# Shaping a nanobody against a PemK/MazF family toxin

The target, a type II toxin-antitoxin system PemK/MazF family toxin from Planctomycetota (possibly one domain of it): MPSTTTCKTGDVVLVRFPFTDLTTHKRRPVLVVSPNEFSARHGDIVIVPLTSRAQGREFQLDKWREAGLINPTWLKALIATVAESLVEKRLGSLHPKDEGKVASVLGTLIEAKFIG

The starting binder, a 126-residue nanobody: QVQLVESGGGLVQPGGSLRLSCAASGSISSLDAVGWYRQAPGKQRELVAHISSSGSTYYADSVKGRFTISRDNAKNTVYLQMNSLKPEDTAVYYCNELLRVDDGGETGFVTSIDSWGQGTQVTVSS

Structure prediction before any mutation:
């Protein structure tokens, strides 16, 4: 059984992180979007939170079951860097058919001229 | 680490009944919830029912009124009573731990794909 201290790009993991109120730690499923090299060098991961509260169709994963999720699931249009030590458990991995959707959502958050 | 083992599957005729057991290696009171899933040939694994540590239940629409999930803390076992079985219920049935989350949604649970067991086969045919 793998430790919760090492994550790979595309993993869906459970983290405890106060995303909104900063006063309580909530367990939330998130997608790891950072390169493996980033995690190895910094001990951090860059994540996009996942939610079962409906968003737009363009945020909905098509293959959410394969990621360990039990309901239709959407990407949140939000990005954060968190310590890898906050990862509690690996749930699954993003299915390749959803990669384009993730790329599109990230493109709405980051201006193209800032991406190399 | 609590391990879950499925049993109780078999061959039954349409309209029959079967009770599946999900036996835990430790206390099921320590788990946020336990869920039953099924996977028919050529289909995706789907959630059938779950029961939380507080006793709250969920059922997929396809089984409501026919299946009942229950728990026996003394025996560390979660049961799925399946009544009025149909050929469409034919599948391998799996149980797995569900982990409570605050994701803004209605159910508040997730699972890990790394912890699936061998399952138990249910076949409904005449």
């Amino acid at each position: 059984m793998p430790s919760t201290t090492t994550c790979k790009t595309g993993d869906v993991v459970l983290v405890r992180f106060p995303f909104t109120d900063l006063t309580t730690h909530k367990r939330r499923p998130v997608l790891v979007v950072s390169p493996n090299e980033f995690s190895a060098r910094h001990g951090d991961i860059v994540i996009v939170p996942l939610t079962s509260r409906a968003q737009g169709r363009e945020f909905q994963l098509d293959k959410w079951r394969e990621a360990g999720l039990i309901n239709p699931t959407w990407l949140k249009a939000l990005i954060a860097t968190v310590a890898e030590s906050l990862v509690e458990k690996r749930l699954g991995s993003l299915h390749p058919k959803d990669e384009g959707k993730v790329a599109s959502v990230l493109g709405t958050l980051i201006e193209a001229k800032f991406i190399g | 680490q609590v391990q879950l083992v499925e049993s109780g599957g078999g061959l039954v005729q349409p309209g029959g009944s079967l009770r599946l057991s999900c036996a835990a290696s430790g206390s099921i009171s320590s788990l946020d919830a336990v869920g039953w899933y099924r996977q028919a040939p050529g289909k995706q694994r789907e959630l059938v029912a779950h029961i939380s540590s507080s006793g709250s239940t969920y059922y997929a629409d396809s089984v409501k009124g026919r299946f009942t999930i229950s728990r026996d803390n003394a025996k560390n076992t979660v049961y799925l009573q399946m009544n009025s079985l149909k050929p469409e219920d034919t599948a391998v049935y799996y149980c797995n731990e569900l982990l409570r989350v605050d994701d803004g949604g209605e159910t508040g649970f997730v699972t890990s794909i790394d912890s699936w067991g061998q399952g138990t086969q249910v076949t409904v045919s005449s």

The site mixes positive charge with hydrophobic patches. Target strands supply Lys26, Arg27, Arg28, Lys89 and Arg90 alongside Leu14, Pro29 and Leu91, while loops add Thr51, Ser52, Gly68, Ile70 and Lys76. The nanobody engages them mainly through CDR3, its third binding loop.

Every structure and binding outcome here comes from computation, not measurement. Each mutant is built on the best design so far, called the template. Mutations are always in the binder, and numbering is sequential along each chain.

## p.Asp114Tyr

Problem: What's the predicted verdict on p.Asp114Tyr?

Solution: Favorable, with stronger binding expected. In CDR3, Asp114 forms a salt bridge with target Arg90, whereas tyrosine lies against Arg90, Leu91 and Gly92. Binder Glu97 also gains a salt bridge to target Lys89. A broad ring seems to suit this strand better than a charge pair does. This mutant becomes the template.

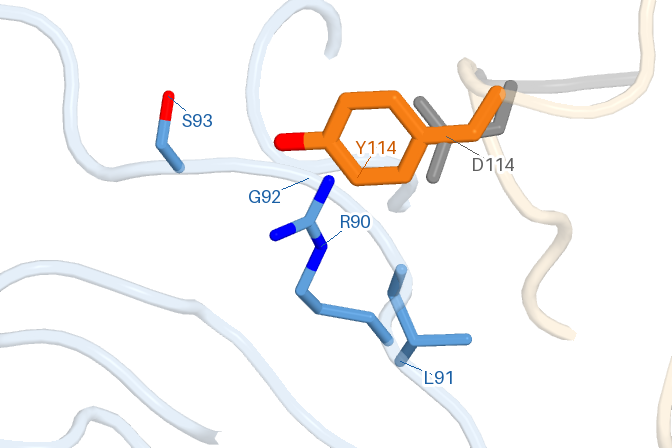
p.Asp114Tyr, with the old side chain gray, the new one orange, and target Arg90, Leu91 and Gly92 blue. Each close-up shows one of several predicted models, with close polar atoms joined by dashes; the text counts only contacts that most of the models share.

## p.Thr111Gln

Problem: How does p.Thr111Gln change predicted binding?

Solution: It erodes it severely. Thr111 in CDR3 rests against target Gly68, and their backbones share a hydrogen bond. The mutant cannot be placed reliably, so there are no new contacts to explain the drop. The template stays.

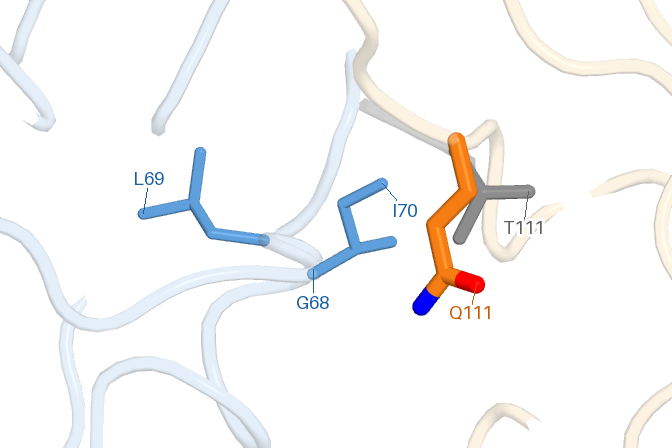
p.Thr111Gln beside target Gly68, Leu69 and Ile70.

## p.Leu99Tyr, p.Gly104Asp and p.Thr111Gln

Problem: If the template acquires p.Leu99Tyr, p.Gly104Asp and p.Thr111Gln, which way does modelled binding move?

Solution: Upward. Within CDR3, Tyr99 keeps leucine's contacts with target Leu14 and Lys89, reaches Leu91 and hydrogen-bonds to Lys89. Asp104 trades glycine's backbone hydrogen bond with target Arg53 for salt bridges to Arg28 and Lys76, and binder Asp103 now pairs with Arg28 too. Gln111 retains the backbone bond to target Gly68.

Since p.Thr111Gln fares badly alone, the other two plausibly drive the gain, though neither is isolated. All three enter the template.

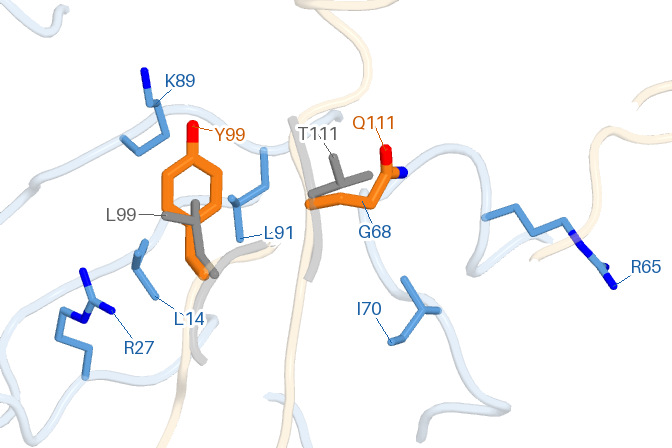
p.Leu99Tyr and p.Thr111Gln with target Leu14, Gly68, Lys89 and Leu91.

## p.Tyr99Phe and p.Tyr114Gly

Problem: Is p.Tyr99Phe with p.Tyr114Gly predicted to improve on the template?

Solution: No, it is a large step backward. Phe99 has no hydroxyl to bond with target Lys89 and also loses Leu91. Gly114 gives up the ring's packing along target Arg90 to Gly92. Either loss could matter, and neither mutation is kept.

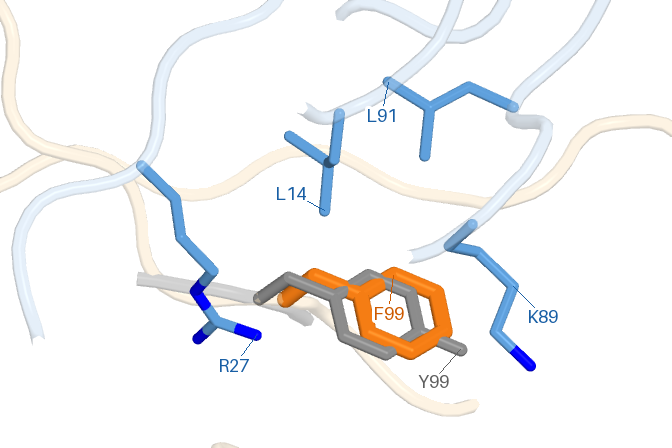
p.Tyr99Phe near target Leu14, Lys89 and Leu91.

## p.Phe109Asn

Problem: Is the p.Phe109Asn mutant expected to bind worse than the template?

Solution: Yes, worse. Both side chains at this CDR3 position only graze target Ile70, so direct contacts explain little. The effect may be indirect, since binder Val101 and Asp103 both lose hold of target Arg28. Phe109 stays.

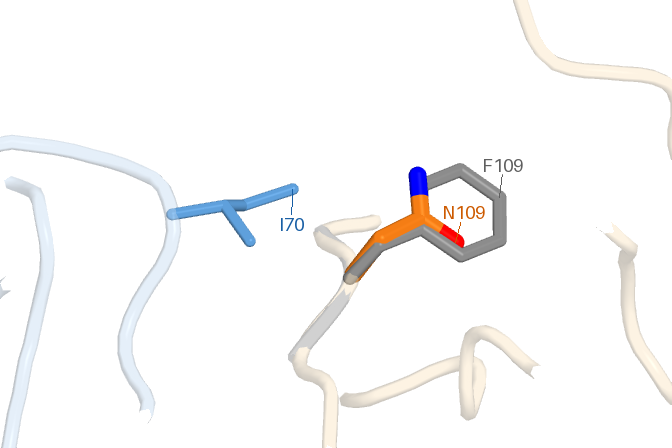
p.Phe109Asn beside target Ile70.

## p.Tyr99Trp

Problem: Does p.Tyr99Trp compromise predicted binding?

Solution: Yes, it does. Tryptophan still meets target Leu14, Lys89 and Leu91, but the hydrogen bond to Lys89 disappears. This suggests that tyrosine's hydroxyl offers something aromatic bulk cannot replace. Tyr99 stays.

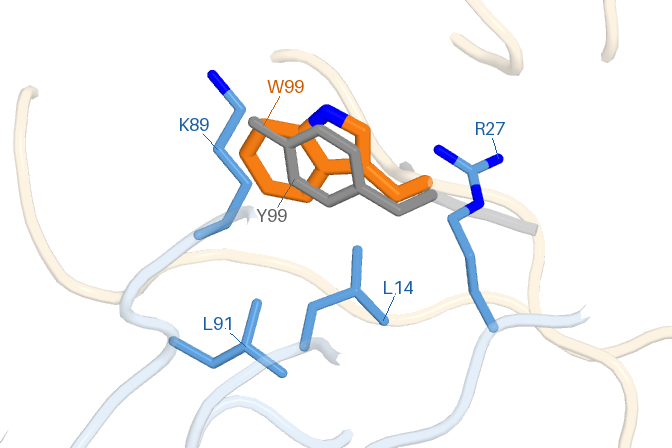
p.Tyr99Trp among target Leu14, Lys89 and Leu91.

## p.Tyr99Asp and p.Glu106Asp

Problem: What's the computed verdict on p.Tyr99Asp with p.Glu106Asp?

Solution: Unfavorable, with much weaker binding predicted. Asp99 forms a salt bridge with target Lys89 and touches Arg27, but abandons Leu14 and Leu91. In CDR3, Asp106 turns a glancing contact with target Arg53 into a salt bridge. The new charge pairs apparently cannot repay the lost packing, and the template stands.

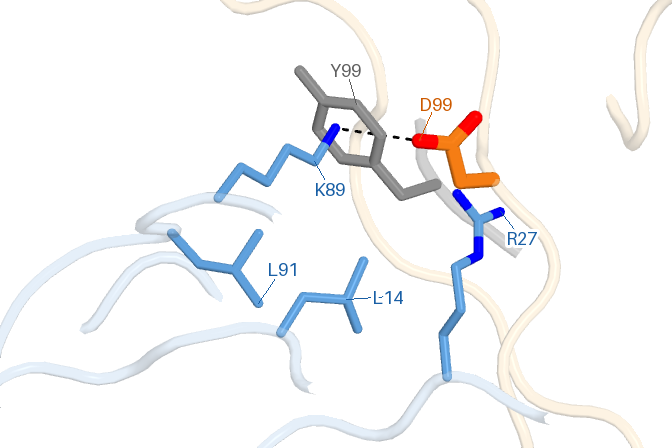
p.Tyr99Asp with target Leu14, Arg27, Lys89 and Leu91.

## p.Tyr99Gln, p.Val101Ile and p.Asp103Ser

Problem: What do p.Tyr99Gln, p.Val101Ile and p.Asp103Ser do to modelled binding?

Solution: They weaken it sharply, leaving no dependable pose. In the template, Val101 sits against target Arg27, Arg28 and Pro29, while Asp103 pairs with Arg28 and hydrogen-bonds to Thr51 and Ser52. Removing that charge along with the Tyr99 ring is a plausible cause, but the effects cannot be separated. The mutant is dropped.

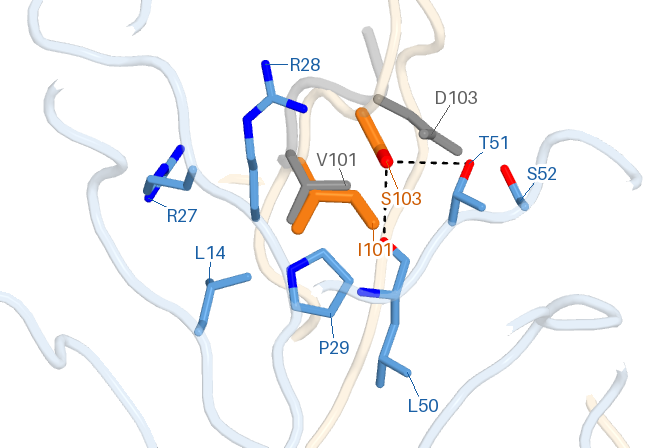
p.Asp103Ser and p.Val101Ile near target Arg28, Pro29, Thr51 and Ser52.

## p.Arg100Tyr and p.Asp102Gln

Problem: If the template takes on p.Arg100Tyr and p.Asp102Gln, where does predicted binding go?

Solution: Steeply downward. Tyr100 preserves arginine's backbone hydrogen bond to target Arg27. Gln102 replaces the salt bridge to target Lys26 with a hydrogen bond and loses its own backbone pairing with Arg27. This stretch of CDR3 probably grips the strand less well, though either mutation could contribute. Neither is kept.

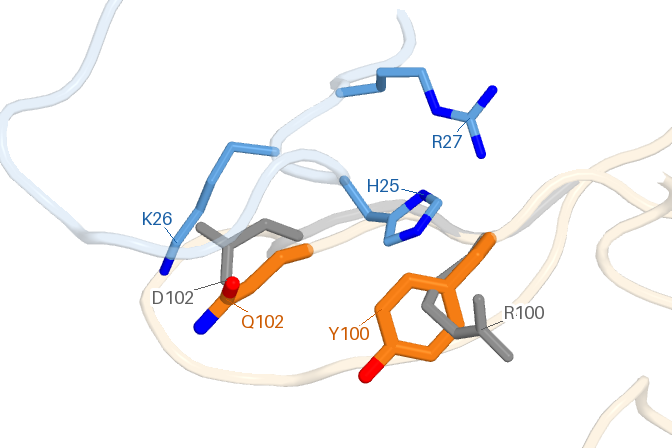
p.Asp102Gln and p.Arg100Tyr along target His25, Lys26 and Arg27.

## p.Phe109Leu

Problem: Is p.Phe109Leu predicted to be an improvement?

Solution: No, it is roughly equal. Leucine settles against target Ile70, which phenylalanine only brushes, while binder Tyr99 loses contact with target Leu91. Considering the asparagine result, position 109 seems to prefer a hydrophobic side chain without needing a ring. The template keeps Phe109.

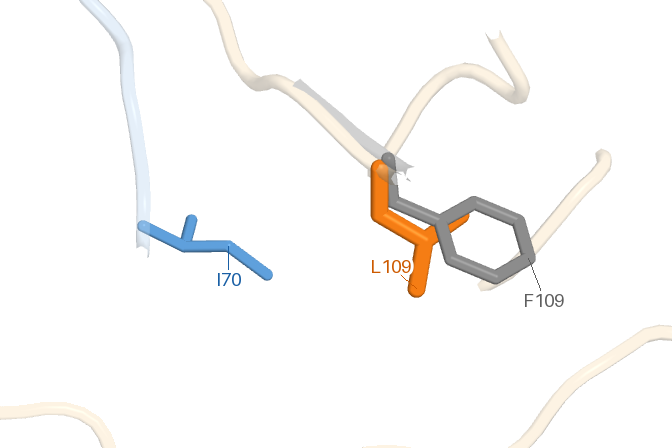
p.Phe109Leu beside target Ile70.

## p.Tyr99Trp and p.Asp102Trp

Problem: Is predicted binding worse with p.Tyr99Trp and p.Asp102Trp?

Solution: Yes, far worse. Both tryptophans maintain the existing packing, but position 99 loses its hydrogen bond to target Lys89 and position 102 its salt bridge to target Lys26. The drop exceeds that of p.Tyr99Trp alone, suggesting an added cost at 102. The template is unchanged.

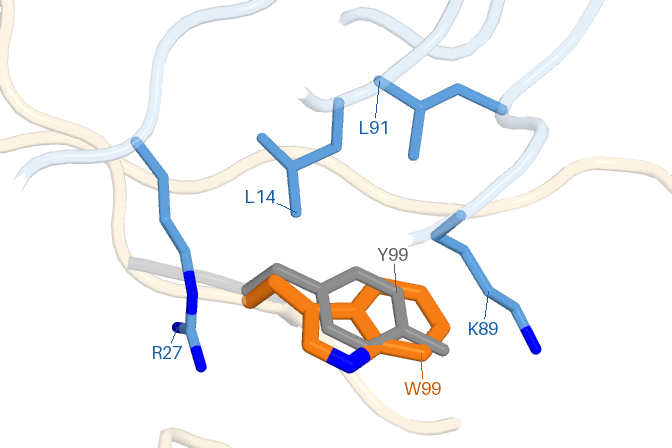
p.Tyr99Trp near target Leu14, Arg27, Lys89 and Leu91.

## p.Asp102Tyr

Problem: Does p.Asp102Tyr compromise modelled binding?

Solution: Yes, it weakens it. Tyrosine still leans on target Lys26 and keeps the backbone bond with Arg27, but cannot form the salt bridge to Lys26. With other contacts unchanged, the missing charge is the likeliest reason. Asp102 stays.

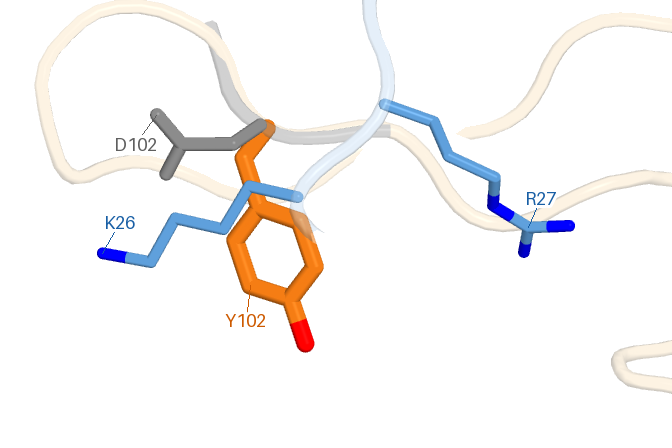
p.Asp102Tyr beside target Lys26 and Arg27.

## p.Tyr58Asn, p.Tyr99Phe and p.Tyr114Asp

Problem: What's the verdict on p.Tyr58Asn, p.Tyr99Phe and p.Tyr114Asp together?

Solution: Unfavorable, with weaker binding predicted. Position 58 in CDR2 makes no lasting target contact either way. Phe99 again loses target Leu91 and the hydrogen bond to Lys89. Asp114 undoes the earlier gain, exchanging ring packing for a salt bridge to target Arg90. The CDR3 changes are the likelier causes, and the template stands.

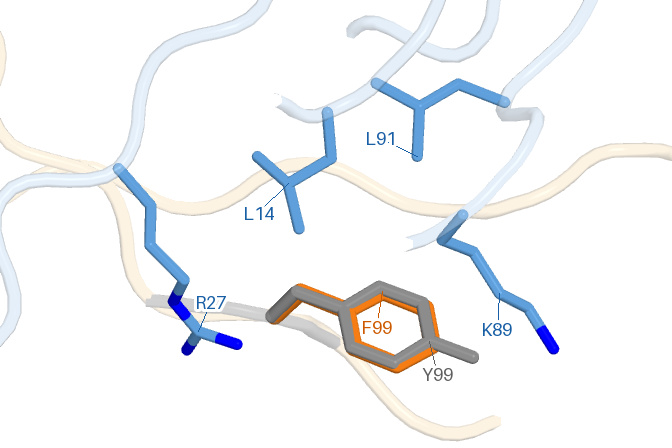
p.Tyr99Phe among target Leu14, Arg27, Lys89 and Leu91.

## p.Asp32Arg, p.His50Ala and p.Asp103Ser

Problem: How do p.Asp32Arg, p.His50Ala and p.Asp103Ser change expected binding?

Solution: They erode it badly, and no trustworthy pose emerges. In the template, Asp32 of CDR1 forms a salt bridge with target Arg27, which an arginine might repel. His50 of CDR2 only skims target Ile70, and Ser103 lacks the charge that pairs with target Arg28. The cause remains uncertain, and none is kept.

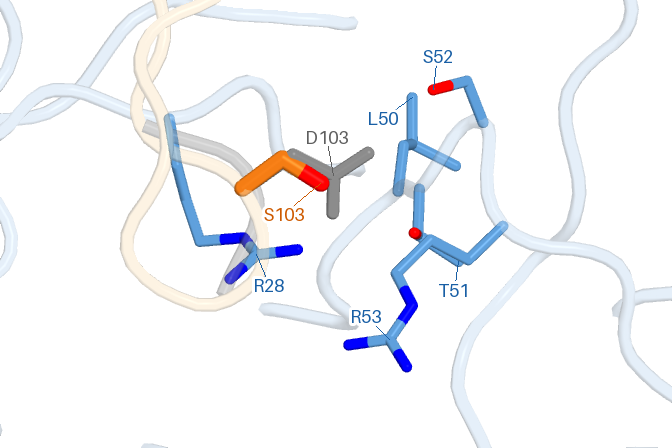
p.Asp103Ser, laid onto the template's pose, near target Arg28, Thr51 and Ser52.

## p.Tyr99Val and p.Val101Ile

Problem: Given p.Tyr99Val and p.Val101Ile, which way does computed binding move?

Solution: Far downward, with the binder's placement uncertain. Val99 is probably too short to cover target Leu14, Lys89 and Leu91 as tyrosine does, and it has no hydroxyl. This pair alone cannot reveal the part Ile101 plays. The template stays.

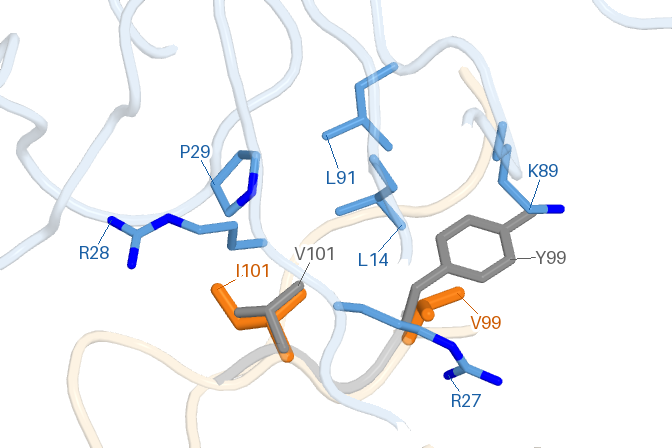
p.Tyr99Val and p.Val101Ile with target Leu14, Pro29, Lys89 and Leu91.

## p.Ala33Gly and p.Val101Ile

Problem: Is p.Ala33Gly with p.Val101Ile predicted to improve on the template?

Solution: Yes, it is an improvement. Position 33 in CDR1 has no stable target contact before or after, and Ile101 meets target Arg27, Arg28 and Pro29 just as valine does. Binder Leu98 loses contact with target Ile70. These contacts do not explain the gain, but the result suggests Ile101 is not the main problem in the earlier mutants carrying it. Both mutations enter the template.

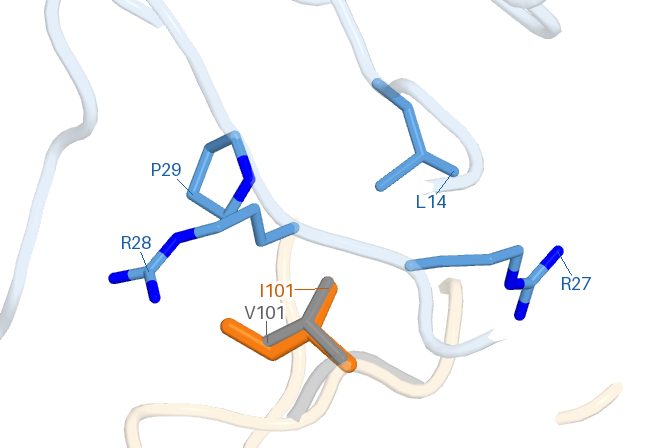
p.Val101Ile against target Arg27, Arg28 and Pro29.

## What this target wants

The best design carries p.Ala33Gly, p.Leu99Tyr, p.Val101Ile, p.Gly104Asp, p.Thr111Gln and p.Asp114Tyr. It has a confidently modelled interface and is predicted to bind far better than the start.

Its sequence: QVQLVESGGGLVQPGGSLRLSCAASGSISSLDGVGWYRQAPGKQRELVAHISSSGSTYYADSVKGRFTISRDNAKNTVYLQMNSLKPEDTAVYYCNELYRIDDDGETGFVQSIYSWGQGTQVTVSS

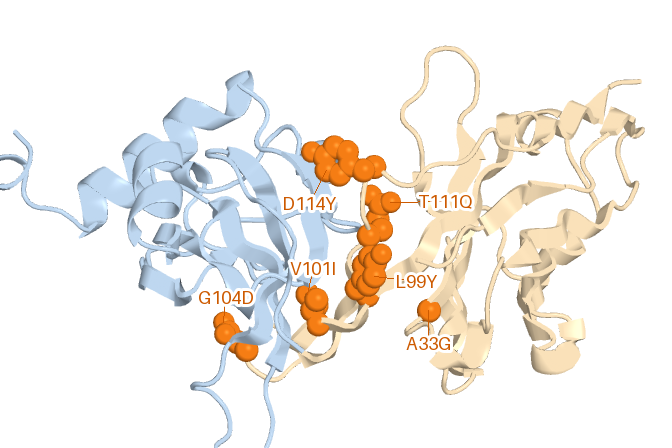
The final complex, with the target pale blue, the binder pale orange and the changed side chains as orange spheres.

The predictions favor tyrosines at binder positions 99 and 114. The first combines packing with a hydrogen bond to target Lys89, and the second covers target Arg90 to Gly92. Hydrophobic residues suit positions 101 and 109.

They also favor aspartates at binder positions 102 to 104, facing target Lys26, Arg28 and Lys76. Only Asp102 is tested alone, and in the final model it touches Lys26 without a clear salt bridge. Binder Asp32 pairs with target Arg27, while backbone hydrogen bonds from positions 100, 102, 111 and 113 fasten CDR3 to the target.

The predictions discourage replacing either tyrosine, removing the acidic charges or putting asparagine at 109. Even on this basic surface, aspartate fares worse where a ring can pack. Context matters too: Gln111 is strongly disfavored when introduced alone, yet is accommodated alongside Tyr99 and Asp104.